Engineer: The target is diadenosine tetraphosphatase from Gammaproteobacteria: MQKLLKSPDAQELADWLRTQPLVYFDCIDTDAGLQDFVMLHAGVAPQWSLEQTLELSAEVEIALQGDDYRAYLTHMYGDTPRRWHDGLEGLDRLRVITNYLTRVRYCDAIGNMQLKAKEGLAMAPHGYKPWFMYENISERAQILFGHWAALEGHTGKPRVHALDTGFVWGQKLTALRLEDGKRFAYSKT

The starting minibinder is: MKKLDPIKLDIVGENVLLTYRDPDGSTTRLAVNTGVPPDPDAEEYIKKFLEKNPDILEALEKILEQ

Predicted starting complex, target first:
């Protein structure tokens, strides 16, 4: 992360980041009727509503598209503050939003992120659970996310779909058909 | 014409939501984690991404035959 922001290619990477949404939302007509879907890179804070998630992601997208986007990119490397609260302001607020949406795996019950551990559920850091094990927007919408290959596609939550099954590492490419929830897997080897 | 001809692509990080039209005229959405960041040129992403990743294209085509 830090190397990308300060490399000779930093402008090209920054330009790419400025065009990317951090959260995708759509209401899709499925076999079970209309269903809300949210697609993220990593996760969300336990206390975020769907509407709040969309608003907070827009704050970061606006910062990326603004004239001062380099200040955002320079500041975004870091693990603190560790949790969301409504009093967050400025670049620390944007970093916390960014860390949930792009880096979270484990958090505690009040949302403190543990950003170092990348292991699967059997090796969870003490006092921490996956972000999706707490009440979150999955009560309202189905969640599609990646980032966490060590889950091997398993969350134990029917409305939370882990899509990263390690295709670039020679494992599986996983696809989910939204209309019926069917998962497909393809292994090159 | 290739089998995989999506009409829309939505991207968050390495996750891609492909929208395509089935032969019967209905629309299907397929969410896929590719593990690869998209090309910086977003308006050409679908074609350039698939051209650069023929193994992903092959995998998706086989999935869509099911």
């Amino acid at each position: 992360m830090q190397k990308l922001l300060k490399s000779p290619d930093a402008q090209e990477l920054a330009d790419w980041l400025r065009t990317q949404p951090l959260v995708y939302f759509d209401c899709i007509d499925t076999d079970a009727g209309l269903q809300d879907f949210v697609m993220l890179h990593a996760g969300v804070a336990p206390q975020w509503s769907l509407e709040q998630t969309l608003e907070l992601s827009a704050e970061v997208e606006i910062a990326l598209q603004g004239d001062d986007y380099r200040a955002y990119l320079t500041h975004m490397y870091g693990d603190t503050p560790r949790r969301w609260h409504d009093g967050l302001e400025g670049l620390d607020r944007l970093r916390v939003i960014t860390n949930y949406l792009t880096r979270v795996r484990y958090c505690d019950a009040i949302g403190n992120m543990q950003l170092k551990a990348k292991e699967g559920l059997a090796m969870a850091p003490h006092g921490y659970k996956p972000w999706f094990m707490y009440e979150n927007i999955s009560e309202r919408a189905q969640i599609l996310f990646g980032h966490w290959a060590a889950l091997e596609g398993h969350t134990g939550k029917p409305r939370v779909h882990a899509l990263d099954t390690g295709f670039v590492w020679g494992q599986k490419l996983t696809a989910l058909r939204l209309e019926d929830g069917k998962r497909f897997a393809y292994s090159k080897t | 014409m290739k089998k995989l001809d999506p009409i829309k692509l939505d991207i968050v990080g390495e996750n891609v939501l492909l929208t395509y039209r089935d032969p019967d005229g209905s629309t299907t959405r397929l969410a896929v984690n590719t593990g690869v960041p998209p090309d910086p040129d977003a308006e050409e992403y679908i074609k350039k991404f698939l051209e650069k990743n023929p193994d992903i294209l092959e995998a998706l085509e086989k999935i869509l035959e099911q």

Analyst: Every structure and binding outcome here is computed, and none is measured.

Engineer: True or false: the binder edit L17Y changes predicted binding very little.

Analyst: True. On the binder's second strand, L17 rests against target Y24, M39 and L178. Tyrosine keeps those contacts, reaches target L144 and hydrogen bonds to target D26. The additions bring no clear benefit, so the starting sequence remains the best design so far.

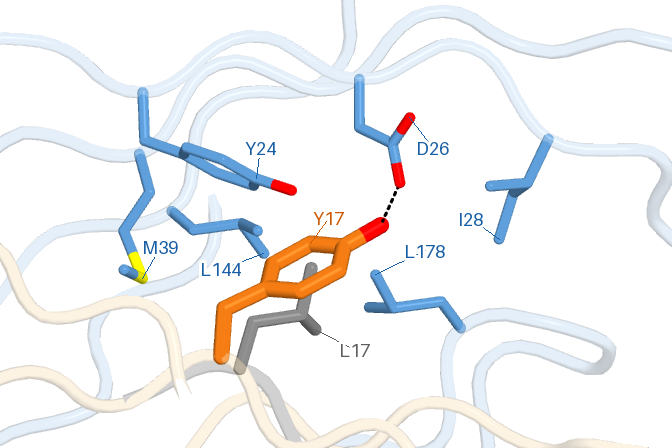
Binder edit L17Y near target Y24, D26, M39 and L178, with the old side chain gray, the new one orange and target residues blue. These views use one predicted model apiece and draw its polar contacts as dashes; the text goes by what most predictions agree on, which may be fewer bonds.

Engineer: Is A31V, on the third strand, an improvement or a regression?

Analyst: A predicted regression. A31 pairs backbone to backbone with target L176. Valine preserves that bond and adds contact with target M39, L144, L163 and L178, but binder L17 loses target L178 and binder V32 loses target A175. The extra bulk may displace its neighbors.

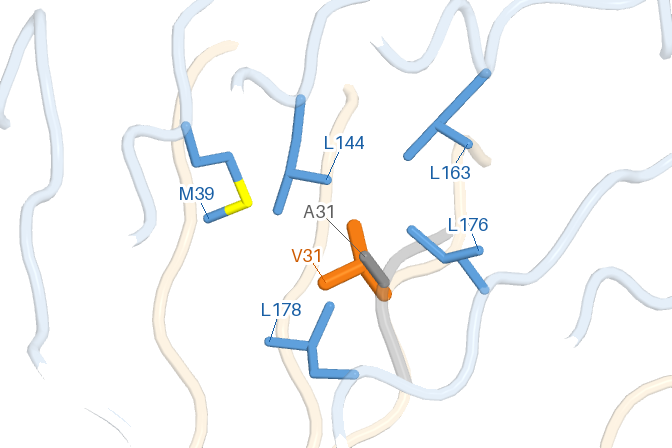
Binder edit A31V among target M39, L144, L163, L176 and L178.

Engineer: Would L30Q be worth keeping?

Analyst: No, predicted binding declines. L30, also on the third strand, lies against target A175, R177 and F184, whereas glutamine only grazes target L176 and R177. A polar amide probably covers this largely greasy patch less well.

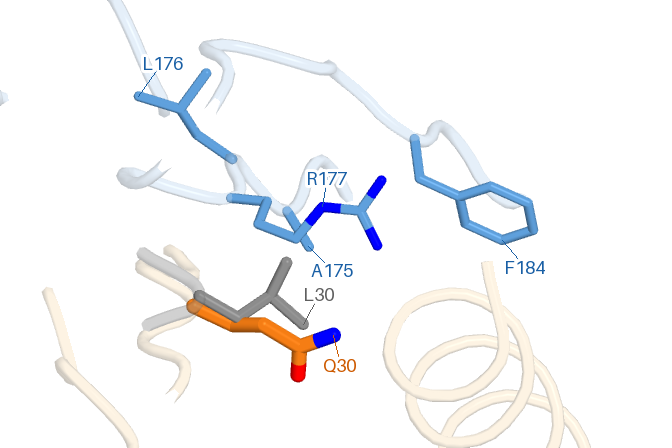
Binder edit L30Q beside target A175, L176, R177 and F184.

Engineer: Does L17F bind worse than the best design so far?

Analyst: Yes, it is predicted to. Phenylalanine retains leucine's partners and adds target I28, while binder L30 loses target F184. Perhaps a ring carries a cost here that tyrosine offsets by bonding to target D26.

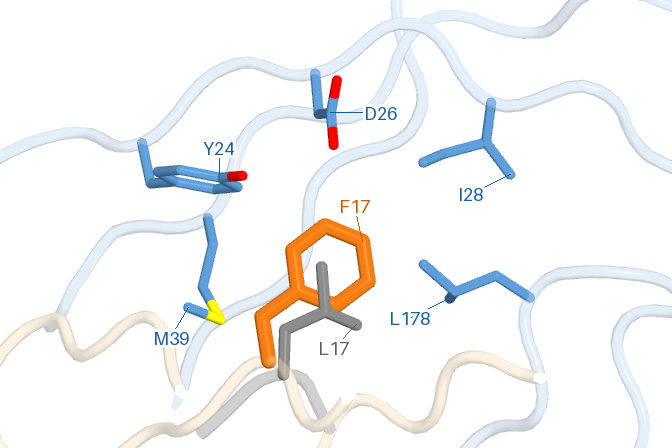
Binder edit L17F near target Y24, D26, I28, M39 and L178.

Engineer: Is I11P, on the first strand, worth pursuing?

Analyst: Not for binding, which is predicted to stay about level. Both side chains merely brush target Q20, P21 and M39. Binder N33 gains a backbone bond to target T174, while binder P38 and P40 lose their packing with target W16, so the changes may cancel. I11 stays.

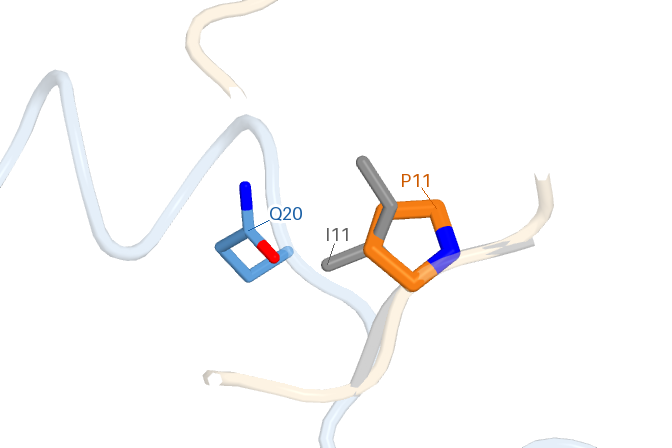
Binder edit I11P near target Q20.

Engineer: True or false: P38E makes little difference.

Analyst: False; modelled binding deteriorates. In its loop, P38 sits against target W16 and hydrogen bonds to it through the backbone. Glutamate loses both interactions and just skims target L5. Binder D55 also loses its salt bridge to target K188. Proline's rigid ring may hold the loop in place.

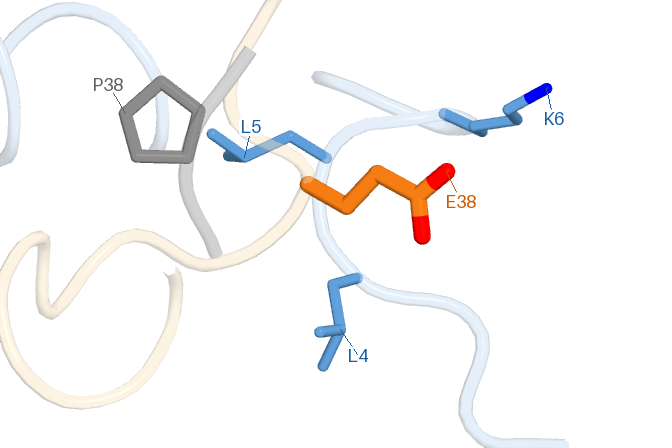
Binder edit P38E near target L4, L5 and K6, with the old binder overlaid on the new pose.

Engineer: Is V32P a step forward or back?

Analyst: A large step back in the predictions. From the third strand, V32 meets target L173 and A175, which proline hardly reaches. Proline also lacks a backbone NH and suits strands poorly, so both packing and strand shape may suffer.

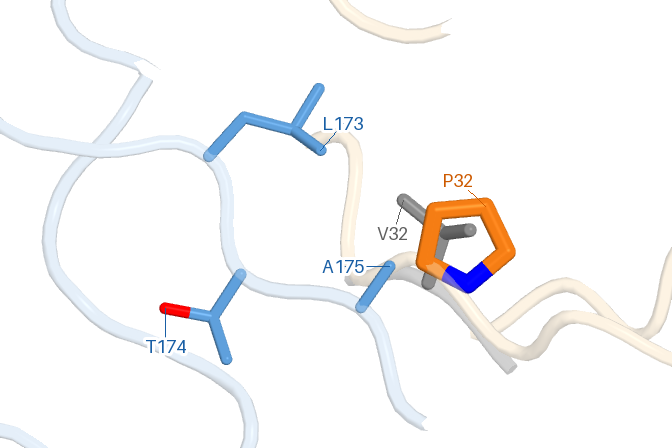
Binder edit V32P beside target L173, T174 and A175.

Engineer: If N33I were adopted, would it earn its place?

Analyst: No, computed binding falls. N33, on the same strand, contacts target L163 and D164. Isoleucine keeps both and adds target G146, so lost contacts don't explain this. A polar amide may be a better neighbor for the charged aspartate.

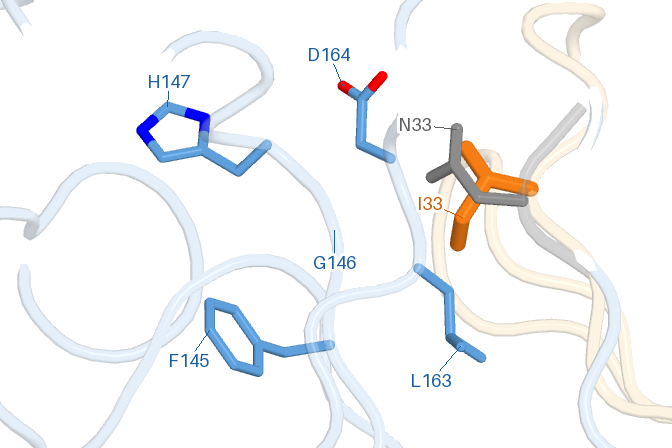
Binder edit N33I near target G146, L163 and D164.

Engineer: Is A31R worse than the best design so far?

Analyst: Yes, far worse by prediction. Alanine allows backbone pairing with target L176, but with arginine no reliable bound arrangement emerges. Together with valine's result, this suggests a tight, nonpolar space unsuited to a long, charged side chain.

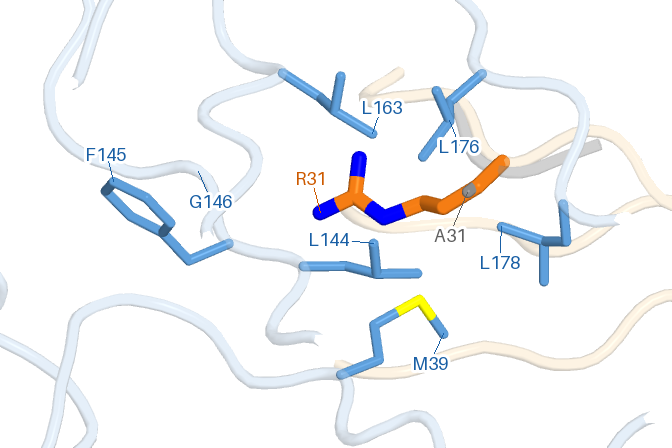
Binder edit A31R with target M39, L144, L163, L176 and L178.

Engineer: Is D10E worth pursuing?

Analyst: Yes, it is predicted to bind better. Both acids lean against target Y24 from the first strand, with glutamate offering a longer reach. Elsewhere, binder F49 gains target F167 and L173, while binder D55 trades target F167 and K188 for a hydrogen bond to Y186. The local contact doesn't explain the gain, though these distant shifts may contribute. This becomes the best design so far.

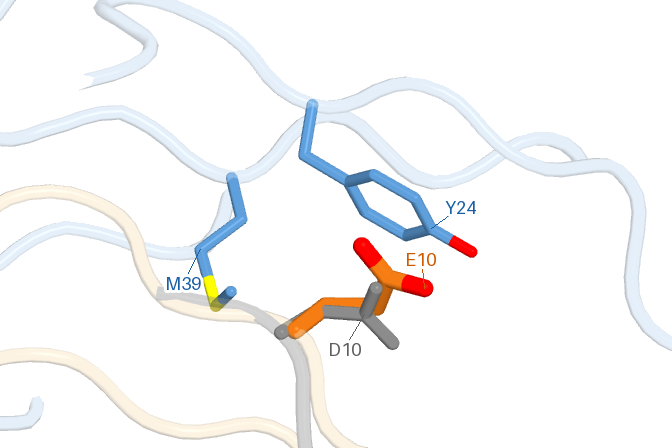
Binder edit D10E beside target Y24 and M39.

Engineer: True or false: adding V32D to that design changes little.

Analyst: False; predicted binding deteriorates sharply. Valine's contacts with target L173 and A175 give way to a complex that cannot be modelled with confidence. Burying a charge against those nonpolar residues is probably costly.

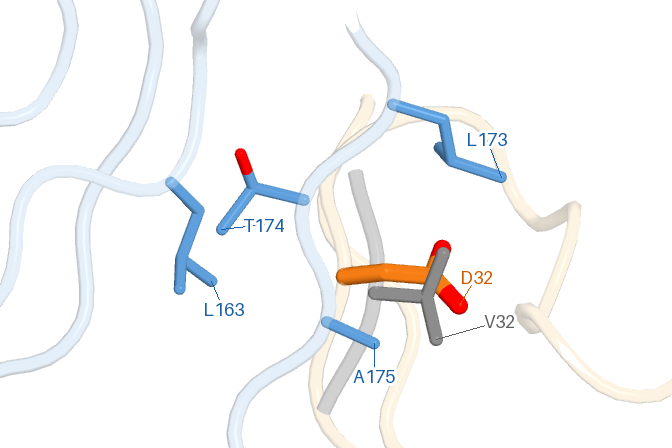
Binder edit V32D with target L163, L173, T174 and A175.

Engineer: Is P37F an improvement or a regression?

Analyst: A predicted improvement. In the best design so far, this loop proline has no consistent target partner. Phenylalanine settles against target W16, and contact between their aromatic rings plausibly helps, even though binder P38 loses its own packing there. Binder L30 also picks up target F184. P37F is carried forward with D10E.

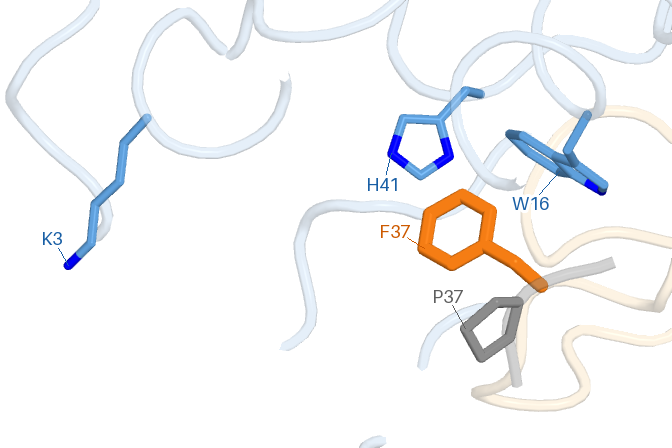
Binder edit P37F near target K3, W16 and H41.

Engineer: Would V32A be worth keeping on top of those?

Analyst: No, predicted binding drops steeply. Valine now contacts target L173, whereas alanine meets A175 instead, and binder N33 loses its backbone bond to target T174. With proline and aspartate also faring badly, the site seems to need valine's nonpolar bulk and preference for strands.

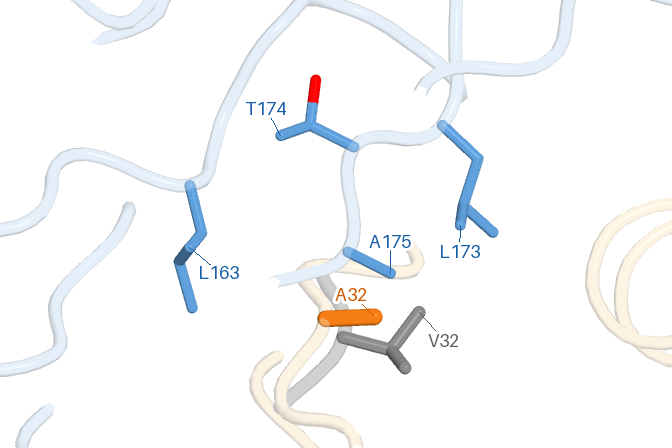
Binder edit V32A beside target L163, L173, T174 and A175.

Engineer: Does I11T bind worse than the best design so far?

Analyst: Yes, much worse in the predictions. Isoleucine has only glancing target contacts, and threonine adds a hydrogen bond to target Q20. However, binder N33 loses its bond to target T174, and binder E58 loses its packing with target Y186. Since proline was tolerated earlier, polarity may be the problem, but the contacts leave that uncertain.

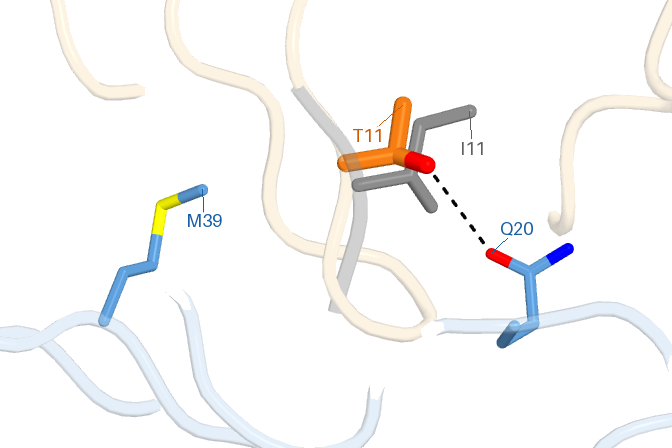
Binder edit I11T near target Q20 and M39.

Engineer: Is T28D worth pursuing?

Analyst: No, it is expected to bind far worse. On the third strand, T28 rests against target R177. Aspartate keeps that contact but brings its negative charge close to target E179, and repulsion is a likely cause. The bond between binder N33 and target T174 disappears too.

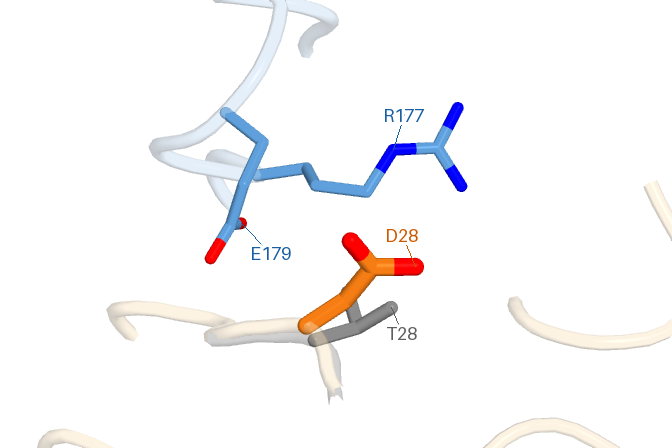
Binder edit T28D beside target R177 and E179.

Engineer: Which design is best overall?

Analyst: The one with D10E and P37F, predicted to bind far better than the start: MKKLDPIKLEIVGENVLLTYRDPDGSTTRLAVNTGVFPDPDAEEYIKKFLEKNPDILEALEKILEQ

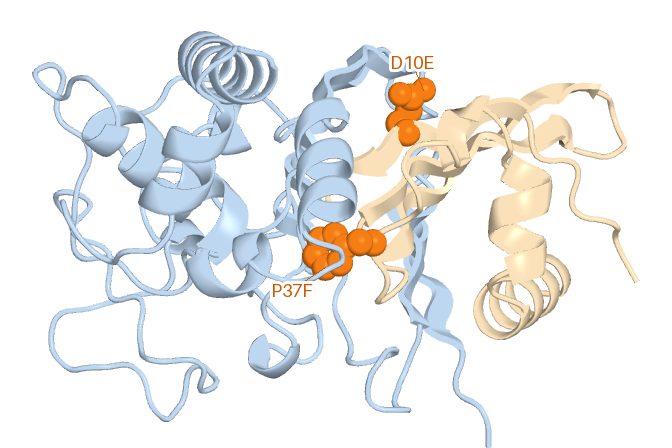
The final complex, with the target pale blue, the binder pale orange and the side chains at D10E and P37F as orange spheres.

Engineer: What does this target want from a binder?

Analyst: The predictions favor a strand whose backbone pairs with target L178, L176 and T174 through binder R29, A31 and N33. Along it, they prefer neutral threonine at 28, nonpolar leucine at 30, small alanine at 31, valine at 32 and polar asparagine at 33.

On the neighboring strands, they favor glutamate at 10 against target Y24, and leucine or tyrosine at 17. In the loop, they prefer aromatic F37 and rigid P38 beside target W16. Binder V12 against target L22 and M39, and helical A59 and I63 against target Y186, supply further nonpolar contact, though those positions are untested.

The predictions disfavor extra bulk at 31, shrinking or charging 32 or placing proline there, polar replacements at 11 and 30, and acids at 28 and 38. Added contacts alone are a poor guide, since several edits gain them while predicted binding falls.